# Shaping a minibinder for a Pseudomonas cytoplasmic protein

The target is a cytoplasmic protein from Pseudomonas, or possibly one domain of it.

Target sequence: MNEQDRKHGLLLERYAAEQDAINQLLRQIYECHGTADSEALRDMLTLCIAEIQDRQTTVQSAFRFLLDLQDKPVIK

Starting binder: MSELERILAKAETEDDDDVEVDELKWQAREVLKILNRLDRFARENGAEKVLEMLAAPNVQRWMEEGANA

All structures and binding outcomes here are computational predictions, and none comes from an assay.

## Along the binder's second helix

Trial 1 makes D16P and F41W, at opposite ends of the binder's second helix, and the result is expected to be a stronger binder. P16 rests against target Q70, where the aspartate had no steady partner. W41 covers the same target A40, L41 and M44 as the phenylalanine, with a larger ring that may suit this greasy patch. Binder I7 and V19 also gain contacts, while A47 and V50 lose theirs. Neither mutation can be credited alone, and both enter the baseline, the best design so far.

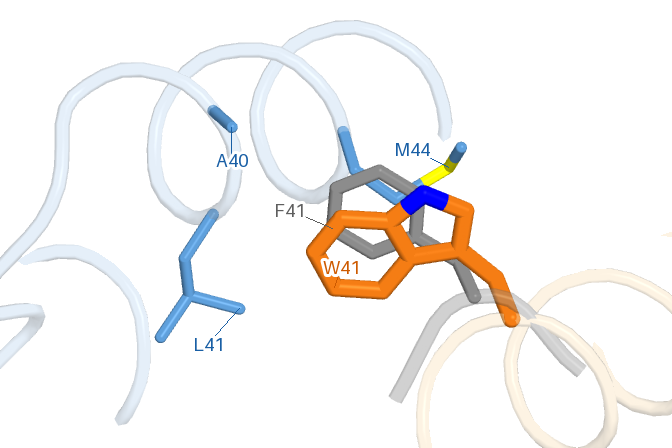
F41W beside target A40, L41 and M44, with the old side chain in gray, the new one in orange and target residues in blue. In every panel, a dashed line is a polar contact in that particular model; the description keeps to bonds found in a majority of the models.

Trial 2 pairs E20Y with V59L in the fourth helix, and is expected to give a weaker binder than the baseline. The tyrosine reaches target A62 and trades glutamate's hydrogen bond to Q70 for one to the backbone of target L66. L59 settles against target L25. However, binder I7, P16 and D17 all lose contacts, so the bulky ring may be displacing its neighbors.

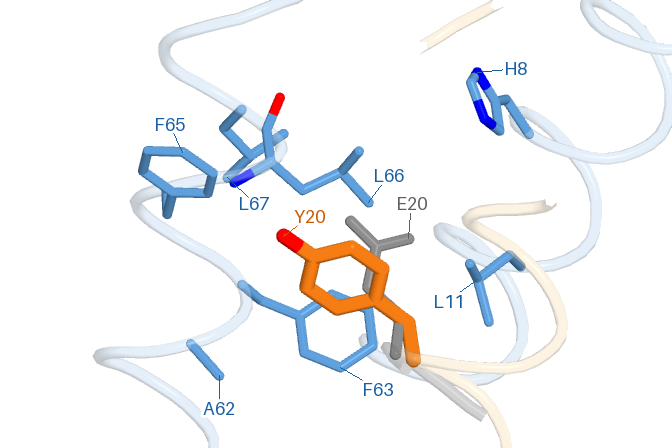
E20Y among target L11, A62, F63 and L66.

Trial 3 combines V21Y, L24I and W41I, all in the second helix. This variant is expected to be a much weaker binder, and it cannot be placed reliably on the target. In the baseline, L24 lies against target R14, Y15, E18 and F63, V21 only grazes the target, and W41 covers the patch around target M44. Reshaping or shrinking these side chains could spoil the fit, but the cause is unresolved.

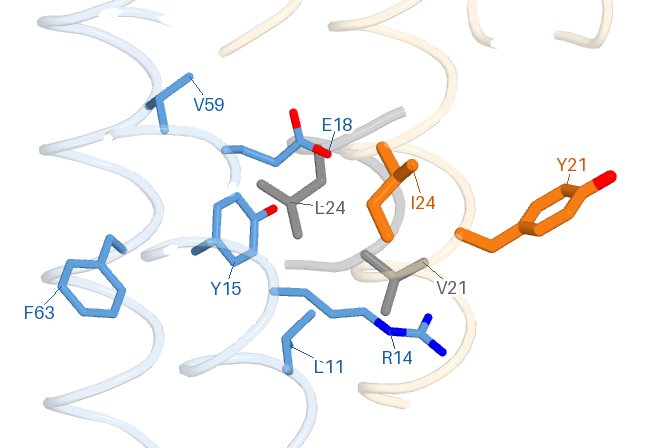
L24I and V21Y with target L11, R14, Y15, E18 and F63.

With L24V, V50Y and E65K, spread over three helices, trial 4 is expected to be a much weaker binder. It docks differently: V24 meets target C32, M44 and L45, far from the leucine's site, and Y50 meets target S61, A62 and F65, whereas V50 lay near target C32. Binder position 65 has no steady partner either way. The new contacts reflect a relocated binder, so they say little about each mutation.

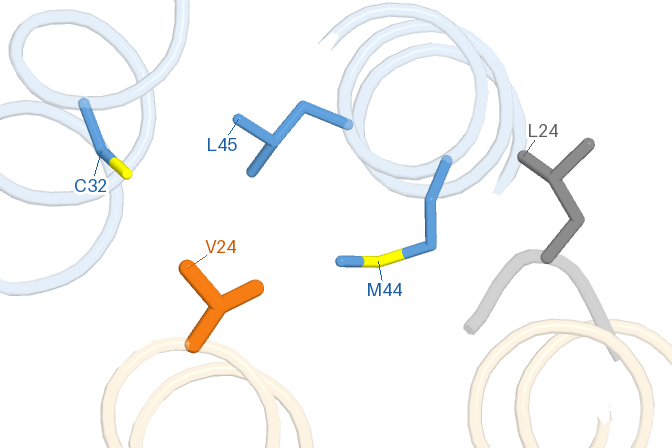
L24V near target C32, M44 and L45, with the old binder laid onto the new pose.

Trial 5 introduces P16L, I34L and N58T, and a much weaker binder is expected. No dependable complex emerges. The mutations replace the proline beside target Q70, the isoleucine against target C48, E51 and I52, and the asparagine that hydrogen bonds to target Q28. Even I34L, which only moves a branch point, could matter in a snug site, but its effect is not isolated.

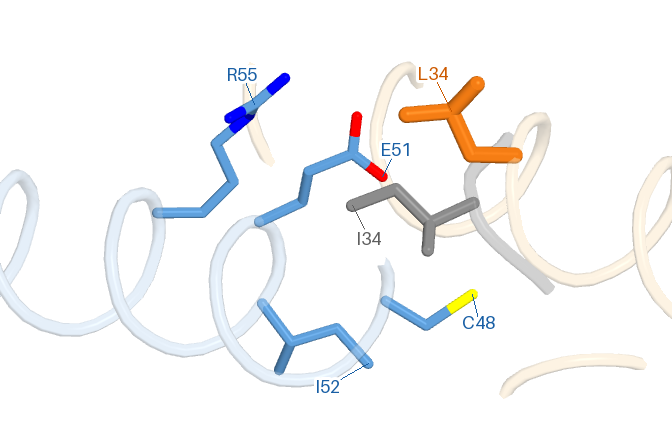
I34L with target C48, E51, I52 and R55, the variant laid onto the baseline's pose.

## The flanking first and fourth helices

Trial 6 makes I7L in the first helix and V59H and E65R in the fourth. It is expected to be a much weaker binder, with no trustworthy bound arrangement. Baseline I7 touches target A62 and L66, V59 skims target L25 and Q28, and E65 has no lasting contact. A larger, polar histidine may sit poorly beside target L25, though that is only one possibility.

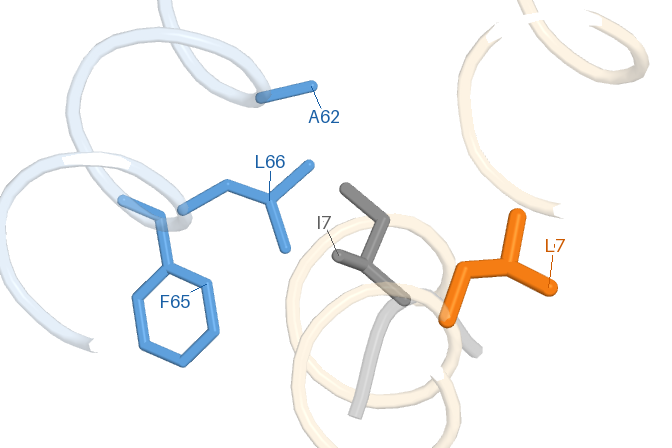
I7L with target A62, F65 and L66, the variant laid onto the baseline's pose.

Trial 7, I7V with N58E, is expected to bind about as well as the baseline, which stays in place. The smaller valine still reaches target A62 and L66, and glutamate preserves the hydrogen bond to target Q28. Each replacement appears able to do its predecessor's job.

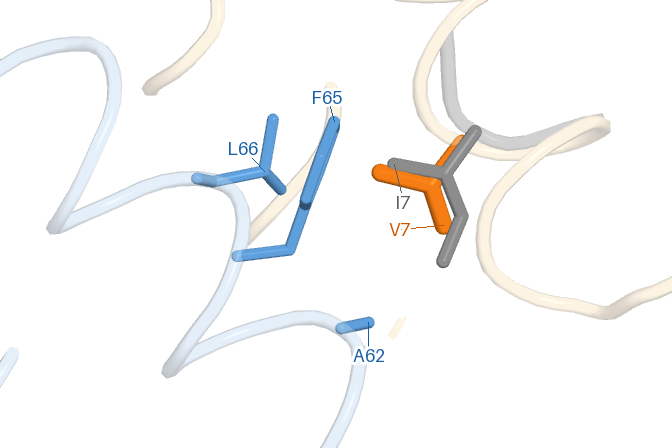
I7V beside target A62, F65 and L66.

## Acidic residues of the second helix

Trial 8 brings D17T and E30Y, and is expected to yield a much weaker binder. Its position on the target is uncertain. In the baseline, D17 leans on target L11, while E30 lies along target R55 and forms a salt bridge with it. Tyrosine cannot supply that negative charge, a plausible cost, although D17T may contribute too.

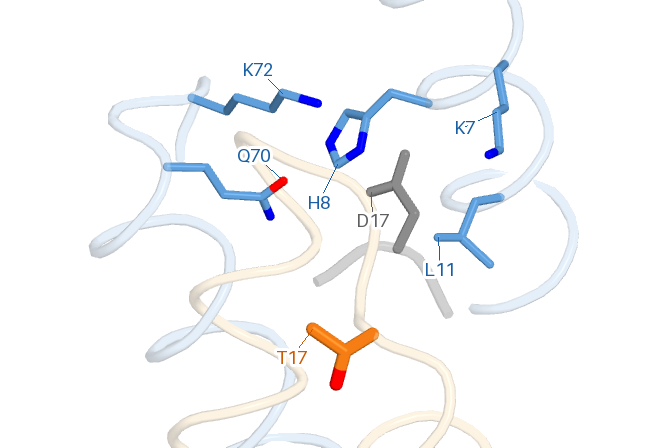
D17T with target K7, H8, L11 and Q70, the variant laid onto the baseline's pose.

In trial 9, E20P and E65Q leave predicted binding essentially unchanged and are not kept. Proline stays against target F63 and L66 but gives up glutamate's contact with target L11 and its hydrogen bond to Q70. Binder D17 now bonds to target Q70, which may compensate. Q65, like the glutamate before it, has no steady partner.

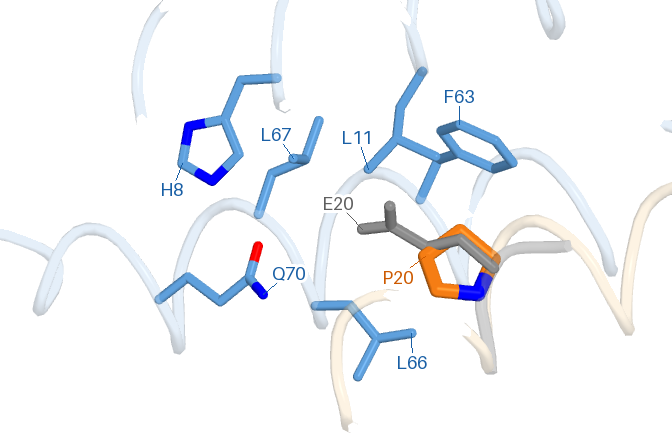
E20P among target L11, F63, L66 and Q70.

## The fourth helix at target A21 and L25

Trial 10 makes W62I alone, and the variant is expected to be a stronger binder. Tryptophan lies against target A21 and I22, whereas isoleucine meets A21 and L25. Elsewhere, binder V21 gains target L11 and binder V50 gains target C32, while E20 loses its bond to target Q70 and L24 parts from target E18. A more compact hydrophobic side chain may let the whole binder seat better. W62I joins the baseline.

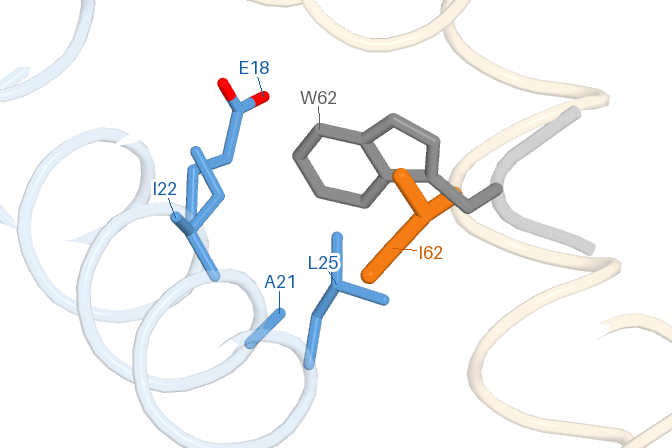
W62I beside target E18, A21, I22 and L25.

## The center of the interface

Trial 11 changes the second helix with E20A, E23L and Q27E, and is expected to produce a stronger binder. E23 touched only target A62, but leucine spreads across V59, A62 and F63, a nonpolar surface that should suit it better than a carboxylate. A20 keeps target L11 and F63 while releasing L66. E27 repeats glutamine's hydrogen bond to target Q19 and its contacts with I22 and V59. Binder D15 also gains a salt bridge to target K7, and the first helix shifts its contacts. All three mutations are carried forward, their separate contributions unknown.

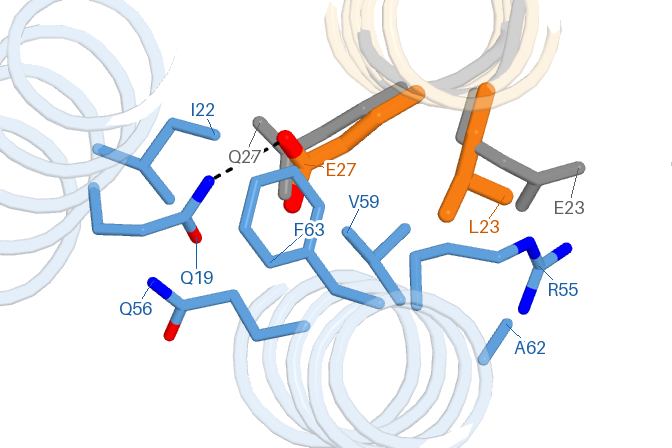
Q27E and E23L with target Q19, I22, V59, A62 and F63.

Trial 12 tests L24W with M53L in the third helix, and a weaker binder is expected. Tryptophan keeps leucine's contacts with target R14 and Y15 and adds E18 and F63. L53 meets target Q28, I29 and C32, just as methionine did. Meanwhile, binder D15 loses its hydrogen bond to target Q4, and P16 lifts away from target L66 and L69. The large ring may gain local contact at the expense of that end of the interface.

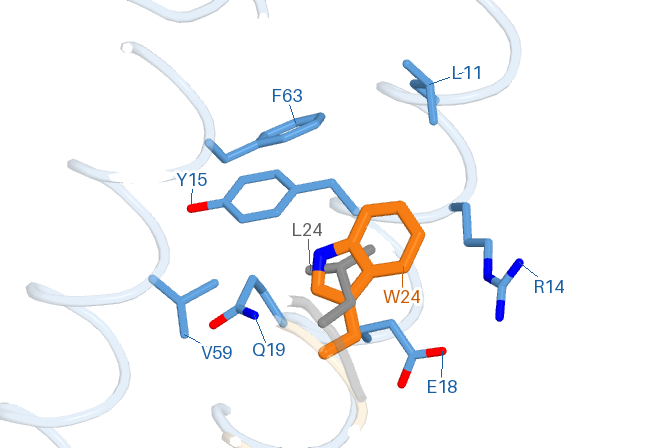
L24W among target R14, Y15, E18 and F63.

Trial 13, E27Q with V31N, is expected to be neither a stronger nor a weaker binder, so the baseline stands. Glutamine keeps the hydrogen bond to target Q19 and the contacts with I22 and V59, suggesting that charge matters little here. Binder position 31 only brushes the target as either valine or asparagine.

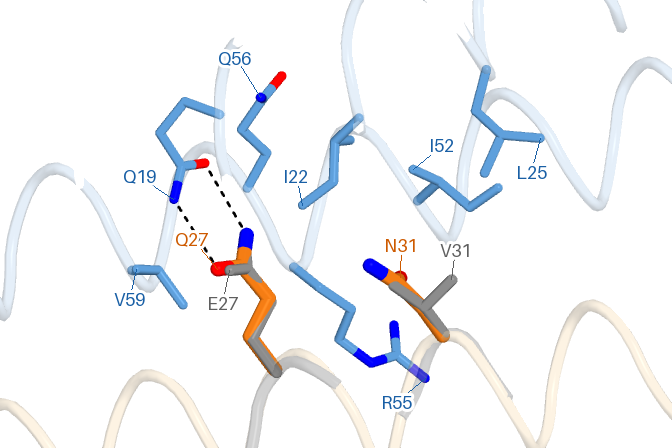
E27Q and V31N with target Q19, I22, L25, I52 and V59.

Trial 14 combines D18Y, L24R and I62V, and is expected to be a much weaker binder. Y18 loses aspartate's salt bridge to target K7 and finds no replacement. R24 leaves target R14 and Y15 to form a salt bridge and a backbone hydrogen bond with target E18. V62 retains target A21 but no longer reaches L25. The new charge pair apparently cannot make up for these losses.

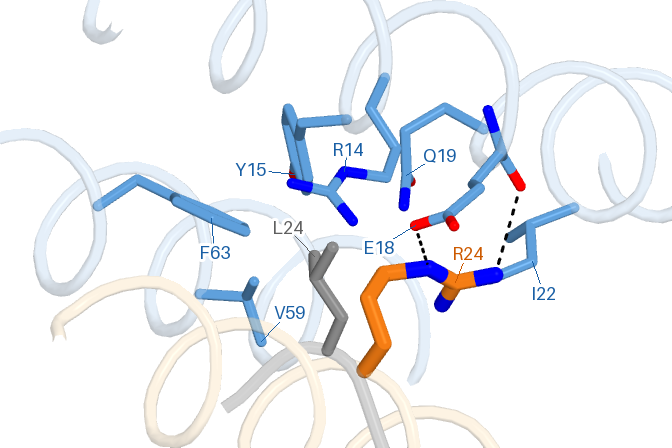
L24R with target R14, Y15, E18 and Q19.

## The start of the second helix

Trial 15 makes D17L, E27Q and the loop mutation A56K. Predicted binding stays about level, and none is adopted. D17 hydrogen bonds to target H8 and Q70, while leucine instead lies across target Q4, K7, H8, L11 and Q70, so broader contact may offset the lost bonds. Q27 behaves like the glutamate, and binder position 56 remains at the fringe of target Q28.

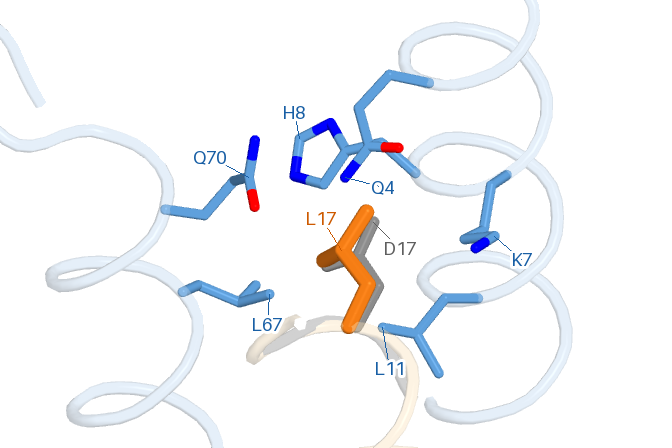
D17L among target Q4, K7, H8, L11 and Q70.

## Along the target helix from C48 to F63

Trial 16 introduces L23H, E27L and I62W, giving what is expected to be a weaker binder. Histidine holds target V59 but loses A62 and F63. L27 keeps target I22 and V59 and adds R55, but cannot hydrogen bond to Q19. The restored tryptophan touches target E18, A21, I22 and L25 and bonds to the backbone of A21, yet trial 10 favored isoleucine there. Any of the three could contribute to the decline.

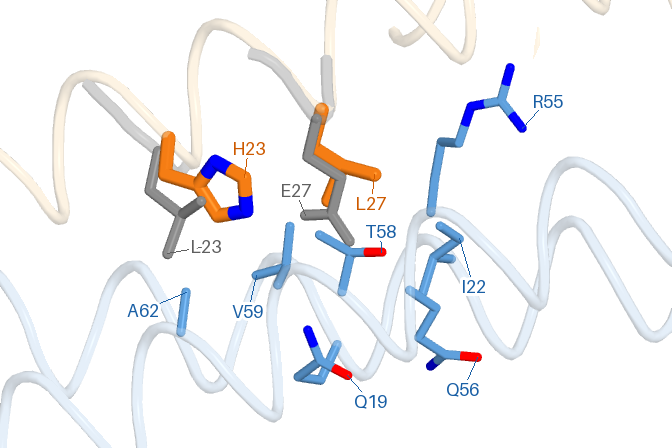
E27L and L23H with target Q19, I22, R55, V59 and A62.

Trial 17 makes only L23M and is expected to bind much like the baseline, which keeps its leucine. Methionine covers target V59 and A62 but lets go of F63, which binder L24 picks up. Another hydrophobic side chain of similar size seems to serve equally well.

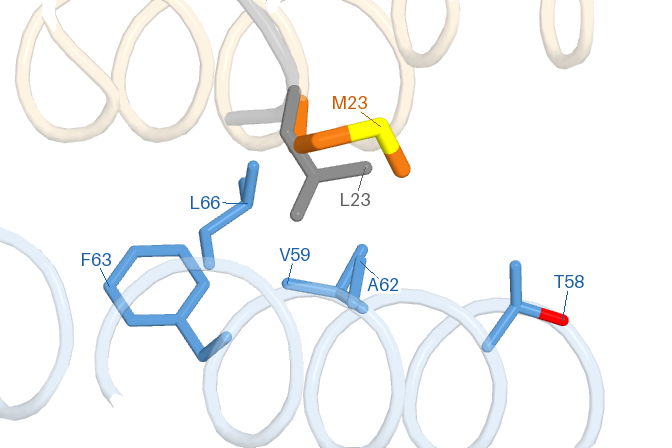
L23M beside target V59, A62 and F63.

Trial 18 spreads L4S, I34M and K49R over the first three helices. It is expected to be a comparable binder and is not carried forward. M34 keeps target E51, I52 and R55 but loses C48, R49 gains a hydrogen bond to target T35, and binder position 4 scarcely meets target T58 either way. Binder L23 also loses its contacts with target V59, A62 and F63, so the contacts do not fully explain the even outcome.

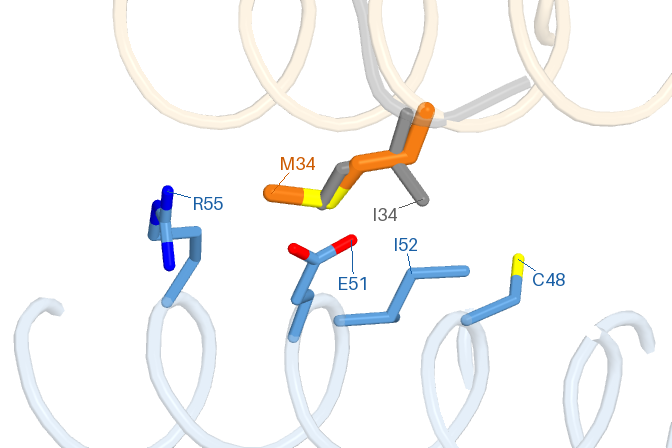
I34M with target C48, E51, I52 and R55.

## The whole interface

The best design overall comes from trial 11. It carries D16P, E20A, E23L, Q27E, F41W and W62I, and is expected to be a much stronger binder than the start.

Final binder: MSELERILAKAETEDPDDVAVDLLKWEAREVLKILNRLDRWARENGAEKVLEMLAAPNVQRIMEEGANA

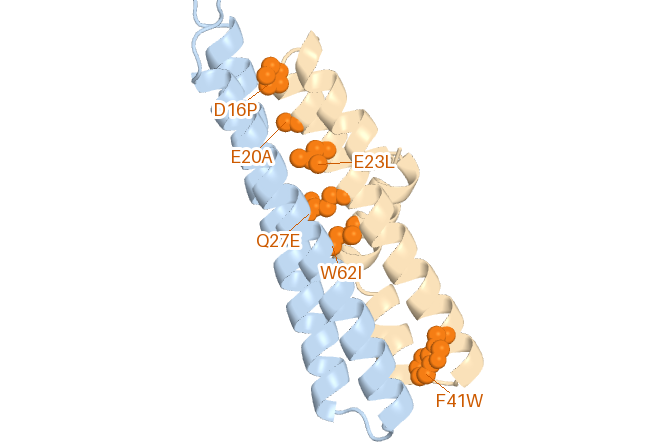
The final complex, with the target in pale blue, the binder in pale orange and the side chains that differ from the start as orange spheres.

The predictions favor a long second helix that lays hydrophobic side chains along the target. Binder position 23 suits leucine or methionine near target V59 and A62, with W26 alongside at target R55, T58 and V59. Binder I34, L38 and W41 continue the strip toward target C48, M44 and L41, and methionine appears tolerated at 34. Leucine is the safest choice at 24, and compact alanine or proline fits at 20. On the flank, binder M53 covers target Q28, I29 and C32, while isoleucine is preferred to tryptophan at 62, the only gain traced to a single mutation.

Polar partners complete the modelled interface. Binder D15 and D18 pair with target K7, E30 with target R55, and R37 with target E51. Glutamate or glutamine at 27 bonds to target Q19, and asparagine or glutamate at 58 bonds to target Q28. Binder P16 starts the second helix against target L66, L69 and Q70.

The predictions argue against bulky aromatics at binder positions 20 and 24, against giving up the acids at 18 and 30, and against removing the hydrogen bond at 27, although each warning rests on mutations made in combination. They favor side chains that fit while leaving their neighbors' contacts intact, since extra contacts at one position often come with losses elsewhere.